The target is a PadR family transcriptional regulator from Geminicoccus harenae.

Target sequence: MSIRPGGLSWSVLMAVHKRRGNAYGVTIREEVSAQSRREPSFGAIYTTLQRLEDDGLLTSREGDPTPERGGRAKRLYELTAPGLRALQEASAGLQSQLEGFAVAGGRAG

Starting nanobody binder, numbered sequentially along the chain: QVQLQESGGGLVQSGGSLRLSCAASRNISDFARIGWYRQAPGNQRELVASIFGDDSLKYVDSVKGRFTISRDIAENTVYLQMNSLNPEDTAVYYCKGEIKSDYGSNDYWGKGTQVTVSS

In silico complex, binder last:
């Protein structure tokens, strides 16, 4: 299963990876917004999460209640093995595109 | 309170076209999914087409190439363009919207609009 390098699916998978152990809709949107100049709506985030889970790239579970927030549990997301592979493949493709640009401008090592 | 209102149904001859509209009472960017379902007499309600919050689309195989779902965010409206209609497309068509959060989801249905395709 492939995903568009640098697209919203790629950004969501990367956000889940970076926030592992605490990846839910709010933290995922925060991470995606921090990594791009776009600020996707919660509708876009939750649709993307559902699609990635349906495609087998993510899995989810209910997390523990948080005492600070009245004890409500959030749905937490984690990468599956196929999800990690899809993220790695798309990231390599993005790096290849950037190296084509960066051959003119250099690459940090 | 979320309301969805369908319009554009009616009677059309086989081979004809209709355009359905689903007007929403709140910003359609808030929905993780808005879609069209249909129910013919004696059948279960089935998905026809969906547009998702990430702009991806889904169609049931029987309508691919004939139906097109789209949205107009400025008008808060989702459309279903139905071309090359045949009598098997006769049904009540429903708009469904889904809003998700970290704690669950809520579904909203319109009242439906009748589409009748005569032979």

Nothing here is measured in a laboratory; all structures and outcomes are computed predictions.

The first round combines D54E in CDR2 with Y103Q in CDR3, a pair predicted to strongly disfavor binding. In the parent sequence, binder Asp54 rests on target Thr47 and forms a salt bridge with Arg51, while binder Tyr103 lies against the target loop of Arg72, Ala73 and Lys74. Glutamate keeps the charge but extends its reach, and glutamine lacks the broad aromatic face. The variant cannot be placed reliably on the target, so either change may be responsible.

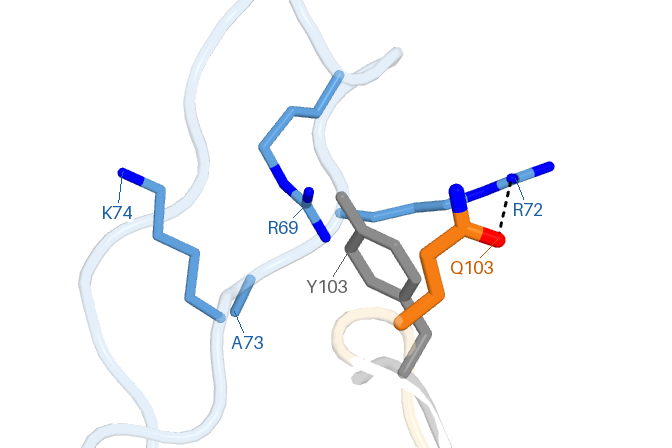
Y103Q beside target Arg69, Arg72, Ala73 and Lys74, with the old side chain gray, the new one orange and target residues blue. These views use one predicted model apiece and draw its polar contacts as dashes; some don't hold up in repeat predictions, and the text doesn't count them.

Next, S29L in CDR1 with S56H in CDR2 gives a large loss in computed affinity. Binder Ser29 only grazes target Ser41 and Gly43, and binder Ser56 only grazes Arg51. No dependable complex emerges, and such faint contacts do not explain why, although a histidine ring may be awkward beside the arginine.

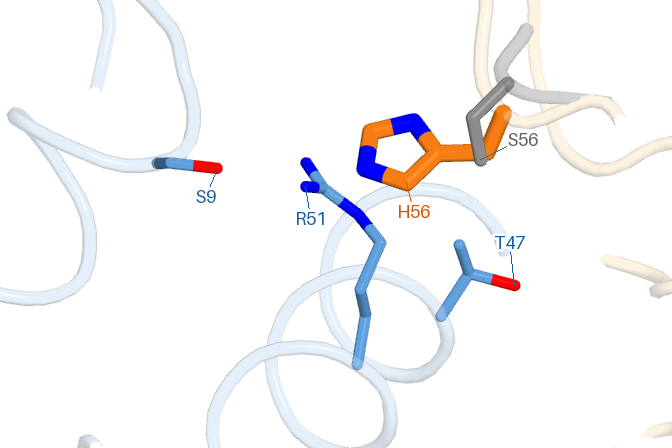
S56H laid onto the parent pose, near target Ser9, Thr47 and Arg51.

With G53L in CDR2 and S101R in CDR3, predicted binding worsens sharply. Binder Gly53 hydrogen-bonds through its backbone to target Thr47, and binder Ser101 brushes Tyr46. The variant has no well-defined placement. A side chain at position 53 may obstruct the close approach that glycine allows, though the long, charged arginine could also contribute.

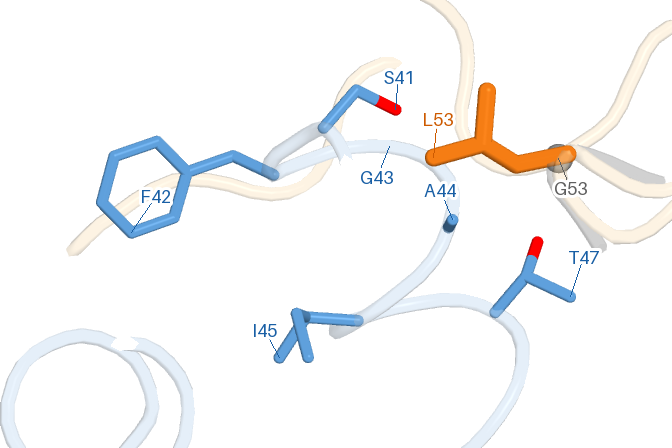
G53L laid onto the parent pose, near target Ser41 through Ile45 and Thr47.

For F52I in CDR2 with Y103N, the computed outcome is strongly negative for binding. Two aromatic contacts are at stake: binder Phe52 on target Thr47, and binder Tyr103 on the Arg72 to Lys74 loop. Neither branched isoleucine nor small, polar asparagine offers a flat ring, which may explain why no convincing complex forms.

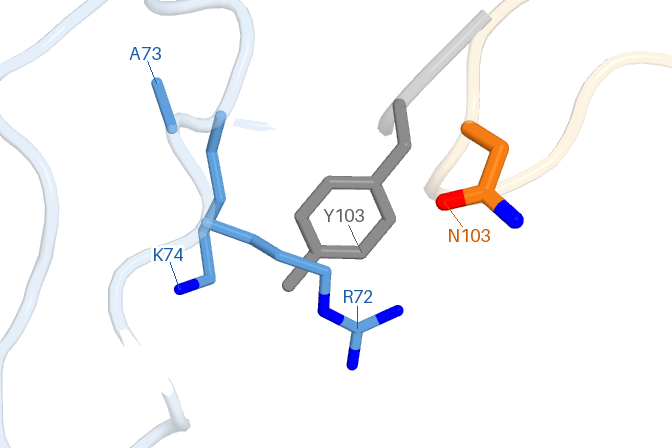
Y103N laid onto the parent pose, beside target Arg72, Ala73 and Lys74.

The binder with G53P and K100R, the latter in CDR3, is expected to bind less avidly than the parent sequence. Binder Arg100 keeps the lysine's contact with target Tyr46 and its hydrogen bond to Gln50, and adds packing against Gln50. Binder Pro53 sits against target Gly43, Ala44 and Thr47, but the backbone hydrogen bond to Thr47 disappears, as does the packing of binder Phe52 and Asp54 on that residue. Proline, which has no amide hydrogen, plausibly unseats CDR2 at a cost that the new contacts do not repay.

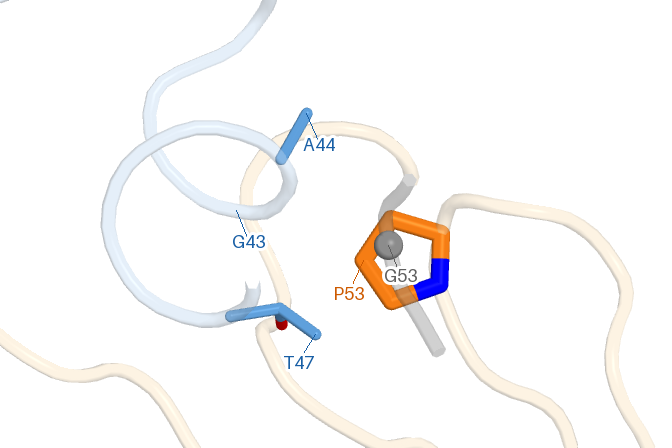
G53P against target Gly43, Ala44 and Thr47.

Within CDR3, D102Y and Y103H together are predicted to disfavor binding heavily. Binder Asp102 packs against target Tyr24 and Gly25 and hydrogen-bonds to the backbone of Gly25 and Val26. Both its side chain and its backbone bond to target Tyr46, and its backbone also pairs with that of Arg75. Tyrosine cannot mimic this compact carboxylate, and histidine offers the neighboring target loop a smaller ring. The variant's position on the target is unresolved.

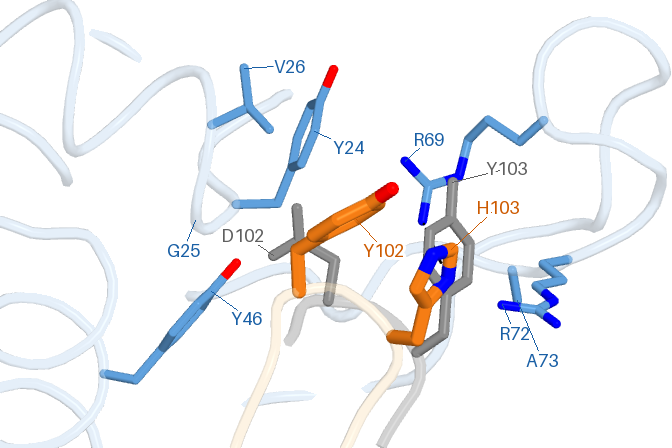
D102Y and Y103H among target Tyr24, Gly25, Val26, Tyr46, Arg69, Arg72 and Ala73.

The variant carrying G53S and D102G shows a steep loss in modelled affinity. It adds a side chain where the binder backbone meets target Thr47 and removes the carboxylate that engages Gly25, Val26 and Tyr46. No credible complex remains, and either crowding or the missing hydrogen bonds could be the cause.

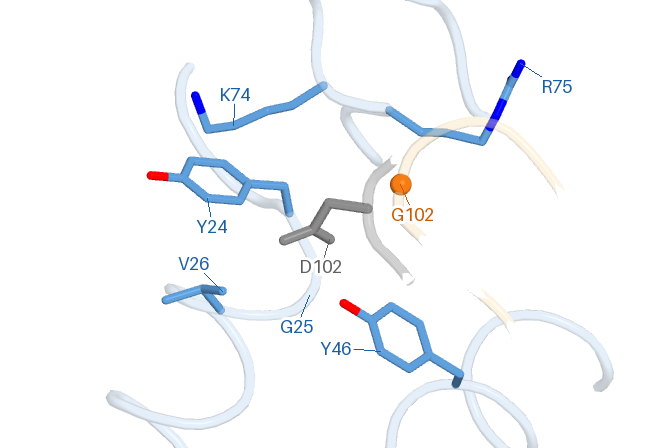
D102G laid onto the parent pose, near target Tyr24, Gly25, Val26, Tyr46, Lys74 and Arg75.

Predicted binding with D30Y in CDR1 and D102N worsens greatly. Binder Asp30 has only a glancing contact with target Gly43, so suspicion falls on position 102. Asparagine preserves the size of aspartate but exchanges a charged acceptor oxygen for a donor group, probably a poor match for the target's backbone amides. The variant yields no reliable structure in which to check this.

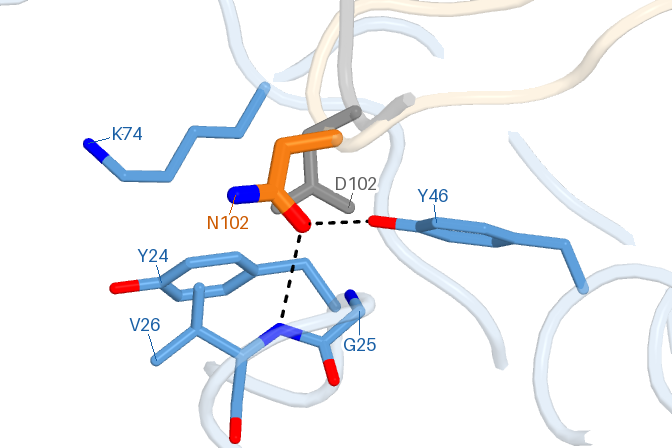
D102N near target Tyr24, Gly25, Val26, Tyr46 and Lys74.

For D30F with F31M, both in CDR1, the computed outcome is essentially flat for binding. Binder Phe30 gains packing against target Phe42, while Met31 skims Gly43 just as the phenylalanine does. This edge of the interface seems tolerant, but the new aromatic contact brings the pair no evident benefit, and the parent sequence is kept.

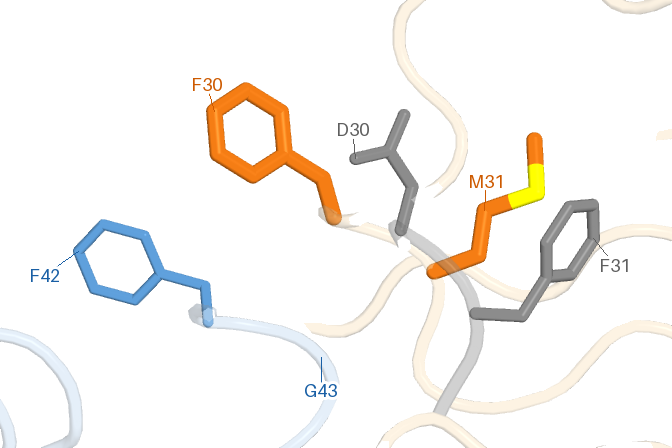
D30F and F31M beside target Phe42 and Gly43.

The binder with A32V in CDR1 and D102F should, by prediction, bind far less avidly than the parent sequence. Binder Ala32 touches target Tyr46 and hydrogen-bonds through its backbone to Thr47, an approach that branched valine may hinder. Phenylalanine at position 102 can make none of the aspartate's side-chain hydrogen bonds. The variant finds no settled binding mode.

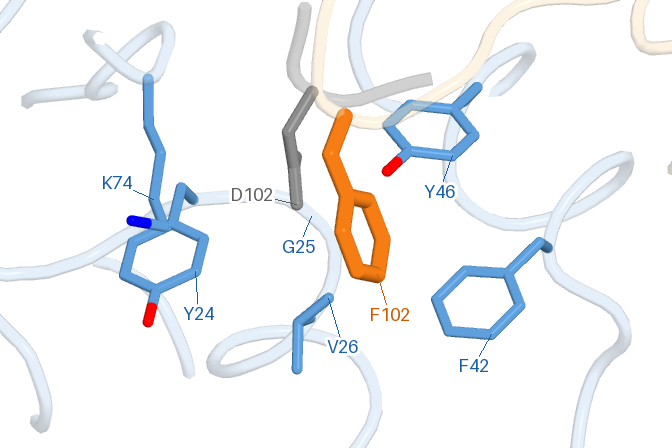
D102F laid onto the parent pose, near target Tyr24, Gly25, Val26, Phe42, Tyr46 and Lys74.

F52N combined with S101Y is predicted to disfavor binding severely. Asparagine removes the binder ring that covers target Thr47, and tyrosine introduces bulk where binder Ser101 scarcely reaches Tyr46. With no trustworthy complex, lost packing cannot be distinguished from crowding next to binder Asp102.

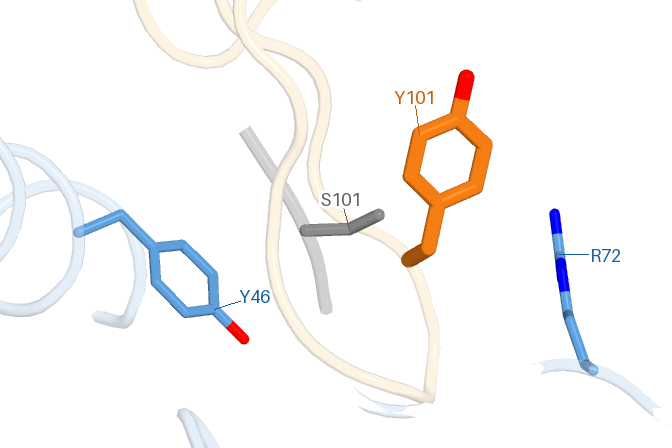
S101Y near target Tyr46 and Arg72.

The variant with F31L and S101N shows a gain in computed affinity. Binder Leu31 remains in marginal contact with target Gly43, as does Asn101 with Tyr46, so the contacts do not account for the gain. A subtle effect on loop shape is possible. Both replacements enter the parent sequence.

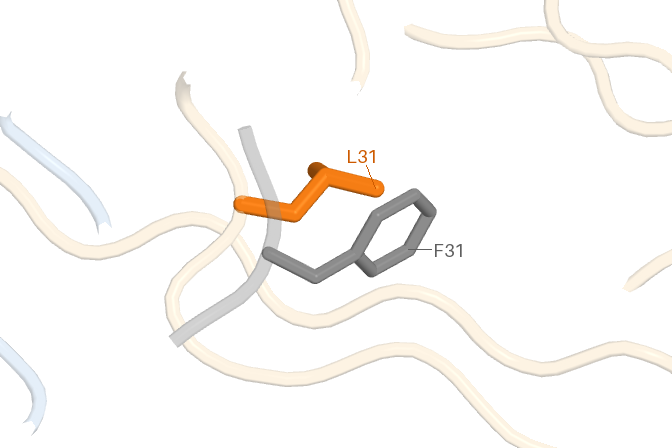
F31L, with no target residue close enough to be drawn.

With L31F, which restores the original residue, and K100S, predicted binding improves. Binder Phe31 again only skims target Gly43. Binder Ser100 keeps the packing on target Tyr46 but gives up the lysine's hydrogen bond to Gln50, which therefore appears dispensable. A short side chain may settle more easily beside the tyrosine, although the two replacements are not tested separately. Both are carried forward, alongside Asn101.

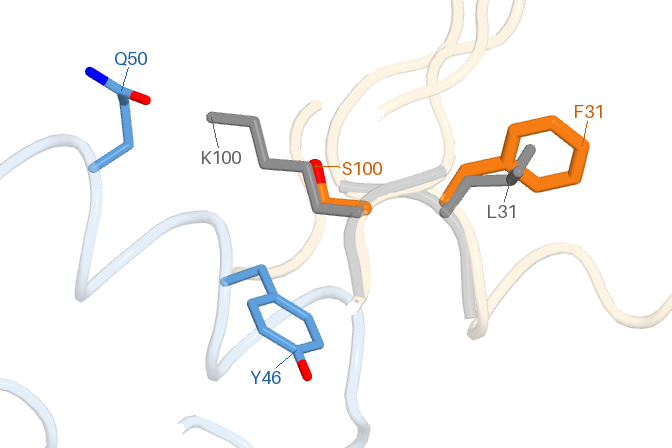
K100S and L31F, with target Tyr46 and Gln50.

For S100W with D102L, the computed outcome is decidedly negative for binding. Binder Ser100 and Asp102 both pack on target Tyr46 in the parent sequence. Tryptophan demands far more room there, and leucine, though similar to aspartate in shape, has no polar atoms in its side chain to meet the backbone of target Gly25 and Val26. The variant cannot be positioned with confidence.

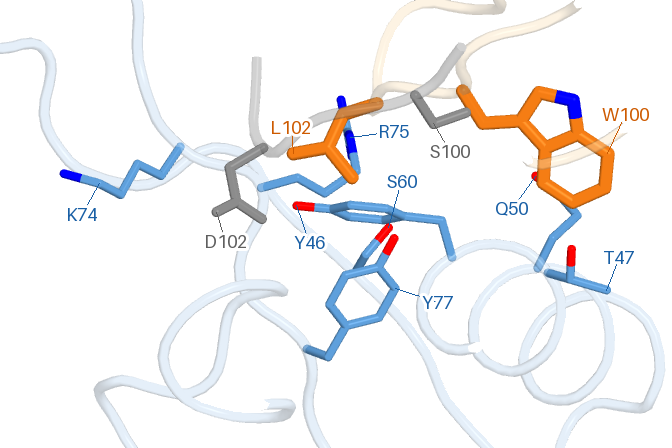
D102L and S100W laid onto the parent pose, near target Tyr46, Thr47, Gln50, Lys74 and Arg75.

The binder with S29L and L57T, the latter in CDR2, is expected to bind more avidly than the parent sequence. By this stage, binder Ser29 makes backbone hydrogen bonds to target Ser41 and Gly43. Leucine keeps the bond to Gly43 and trades the other for packing on Ser41. Binder position 57 has no persistent target contact with either residue. The new packing may help, although an indirect effect of Thr57 is possible. The earlier loss with S29L may thus reflect its partner S56H or the different parent sequence. Leu29 and Thr57 are both retained.

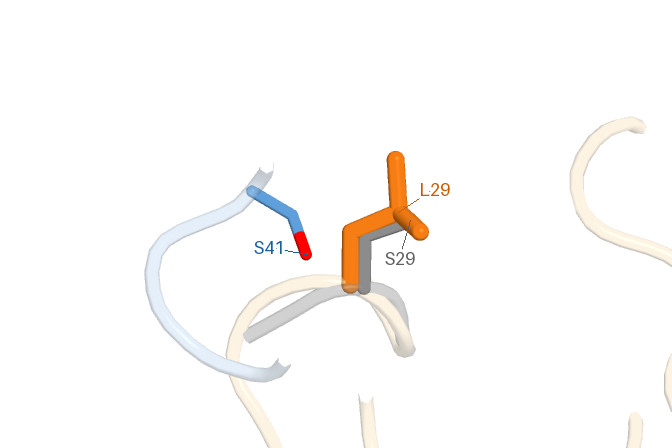
S29L against target Ser41.

G53I together with D102E is predicted to disfavor binding markedly. Isoleucine puts a branched side chain where binder Gly53 approaches target Thr47. Glutamate preserves the charge of binder Asp102, but its extra methylene may carry the carboxylate past target Gly25 and Val26. No reliable complex is obtained, and either replacement could be responsible.

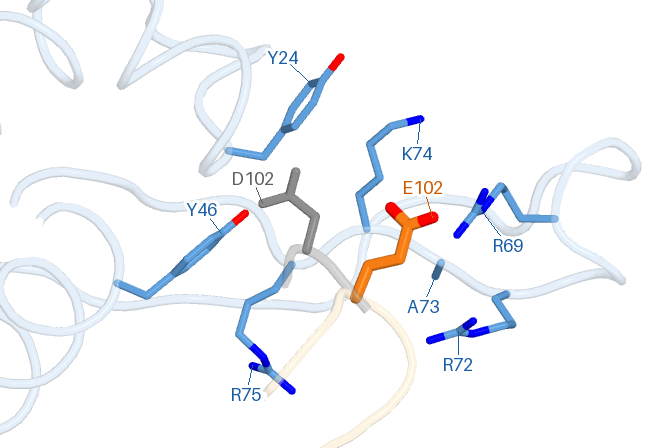
D102E laid onto the parent pose, near target Tyr24, Tyr46, Arg69 and Arg72 through Arg75.

The variant with F31L and N101P shows a large loss in predicted affinity. Binder Phe31 just reaches target Gly43, and Asn101 lightly touches Tyr46 and Arg72. The variant has no clear binding mode. Since Leu31 is tolerated in an earlier round, proline is the likelier cause, perhaps by constraining the backbone immediately before binder Asp102.

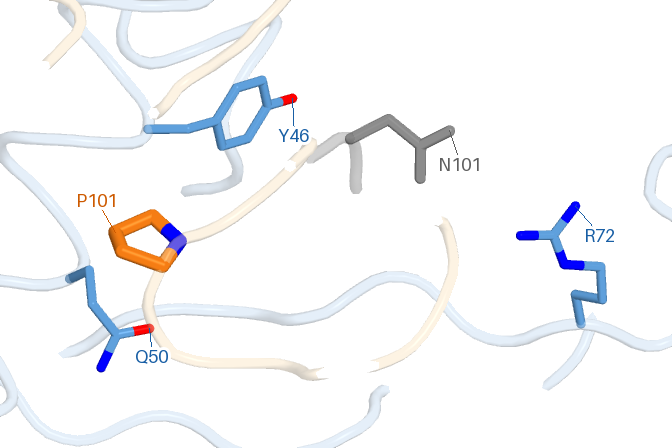
N101P laid onto the parent pose, near target Tyr46, Gln50 and Arg72.

With L29I and D102N, modelled binding worsens drastically. Isoleucine moves the side-chain branch next to the binder backbone that bonds to target Gly43, while asparagine again removes the charge facing Gly25 and Val26. The complex is left undefined. The recurrence of D102N in two losing pairs implicates it without isolating it.

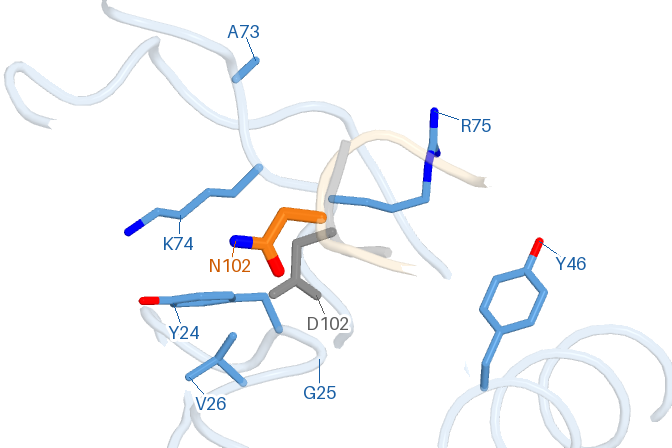
D102N near target Tyr24, Gly25, Val26, Tyr46, Ala73, Lys74 and Arg75.

The best design overall carries S29L, L57T, K100S and S101N. It has a confidently modelled interface and is predicted to bind far better than the starting nanobody.

Final sequence: QVQLQESGGGLVQSGGSLRLSCAASRNILDFARIGWYRQAPGNQRELVASIFGDDSTKYVDSVKGRFTISRDIAENTVYLQMNSLNPEDTAVYYCKGEISNDYGSNDYWGKGTQVTVSS

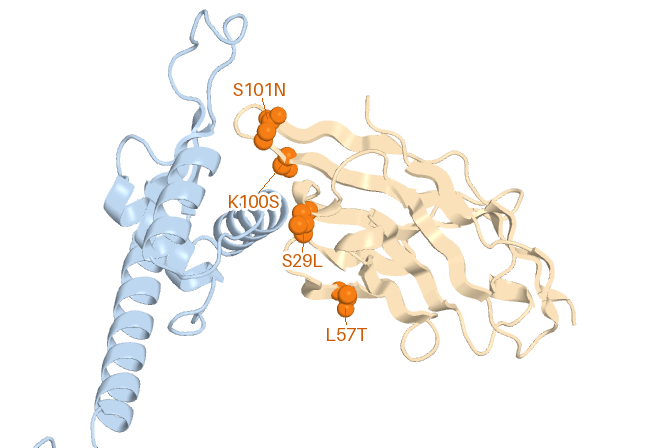
The final complex, with the target pale blue, the binder pale orange and the side chains that differ from the start as orange spheres.

The predictions favor a binder that holds two polar anchors. One is binder Asp102, whose short carboxylate meets the backbone of target Gly25 and Val26 and bonds to Tyr46, while its own backbone pairs with Arg75. The other is target Thr47, which is hydrogen-bonded by the backbones of binder Ala32 and Gly53 and covered by Phe52. Around these, the favored design places the ring of binder Tyr103 against target Arg69 and Arg72 through Lys74, and presents acidic Asp54 and the small, polar Ser56 to target Arg51.

The predicted gains arise at the margins, with binder Leu29 on target Ser41, a small Ser100 on target Tyr46 and a modest, polar Asn101 beside it. Binder positions 30 and 31 appear comparatively permissive. Because every round pairs two replacements, individual effects remain inferences, but the predictions consistently argue against replacing Asp102, even with asparagine or glutamate, against any side chain at position 53, against giving up Phe52 or Tyr103, and against bulky residues or proline at position 101.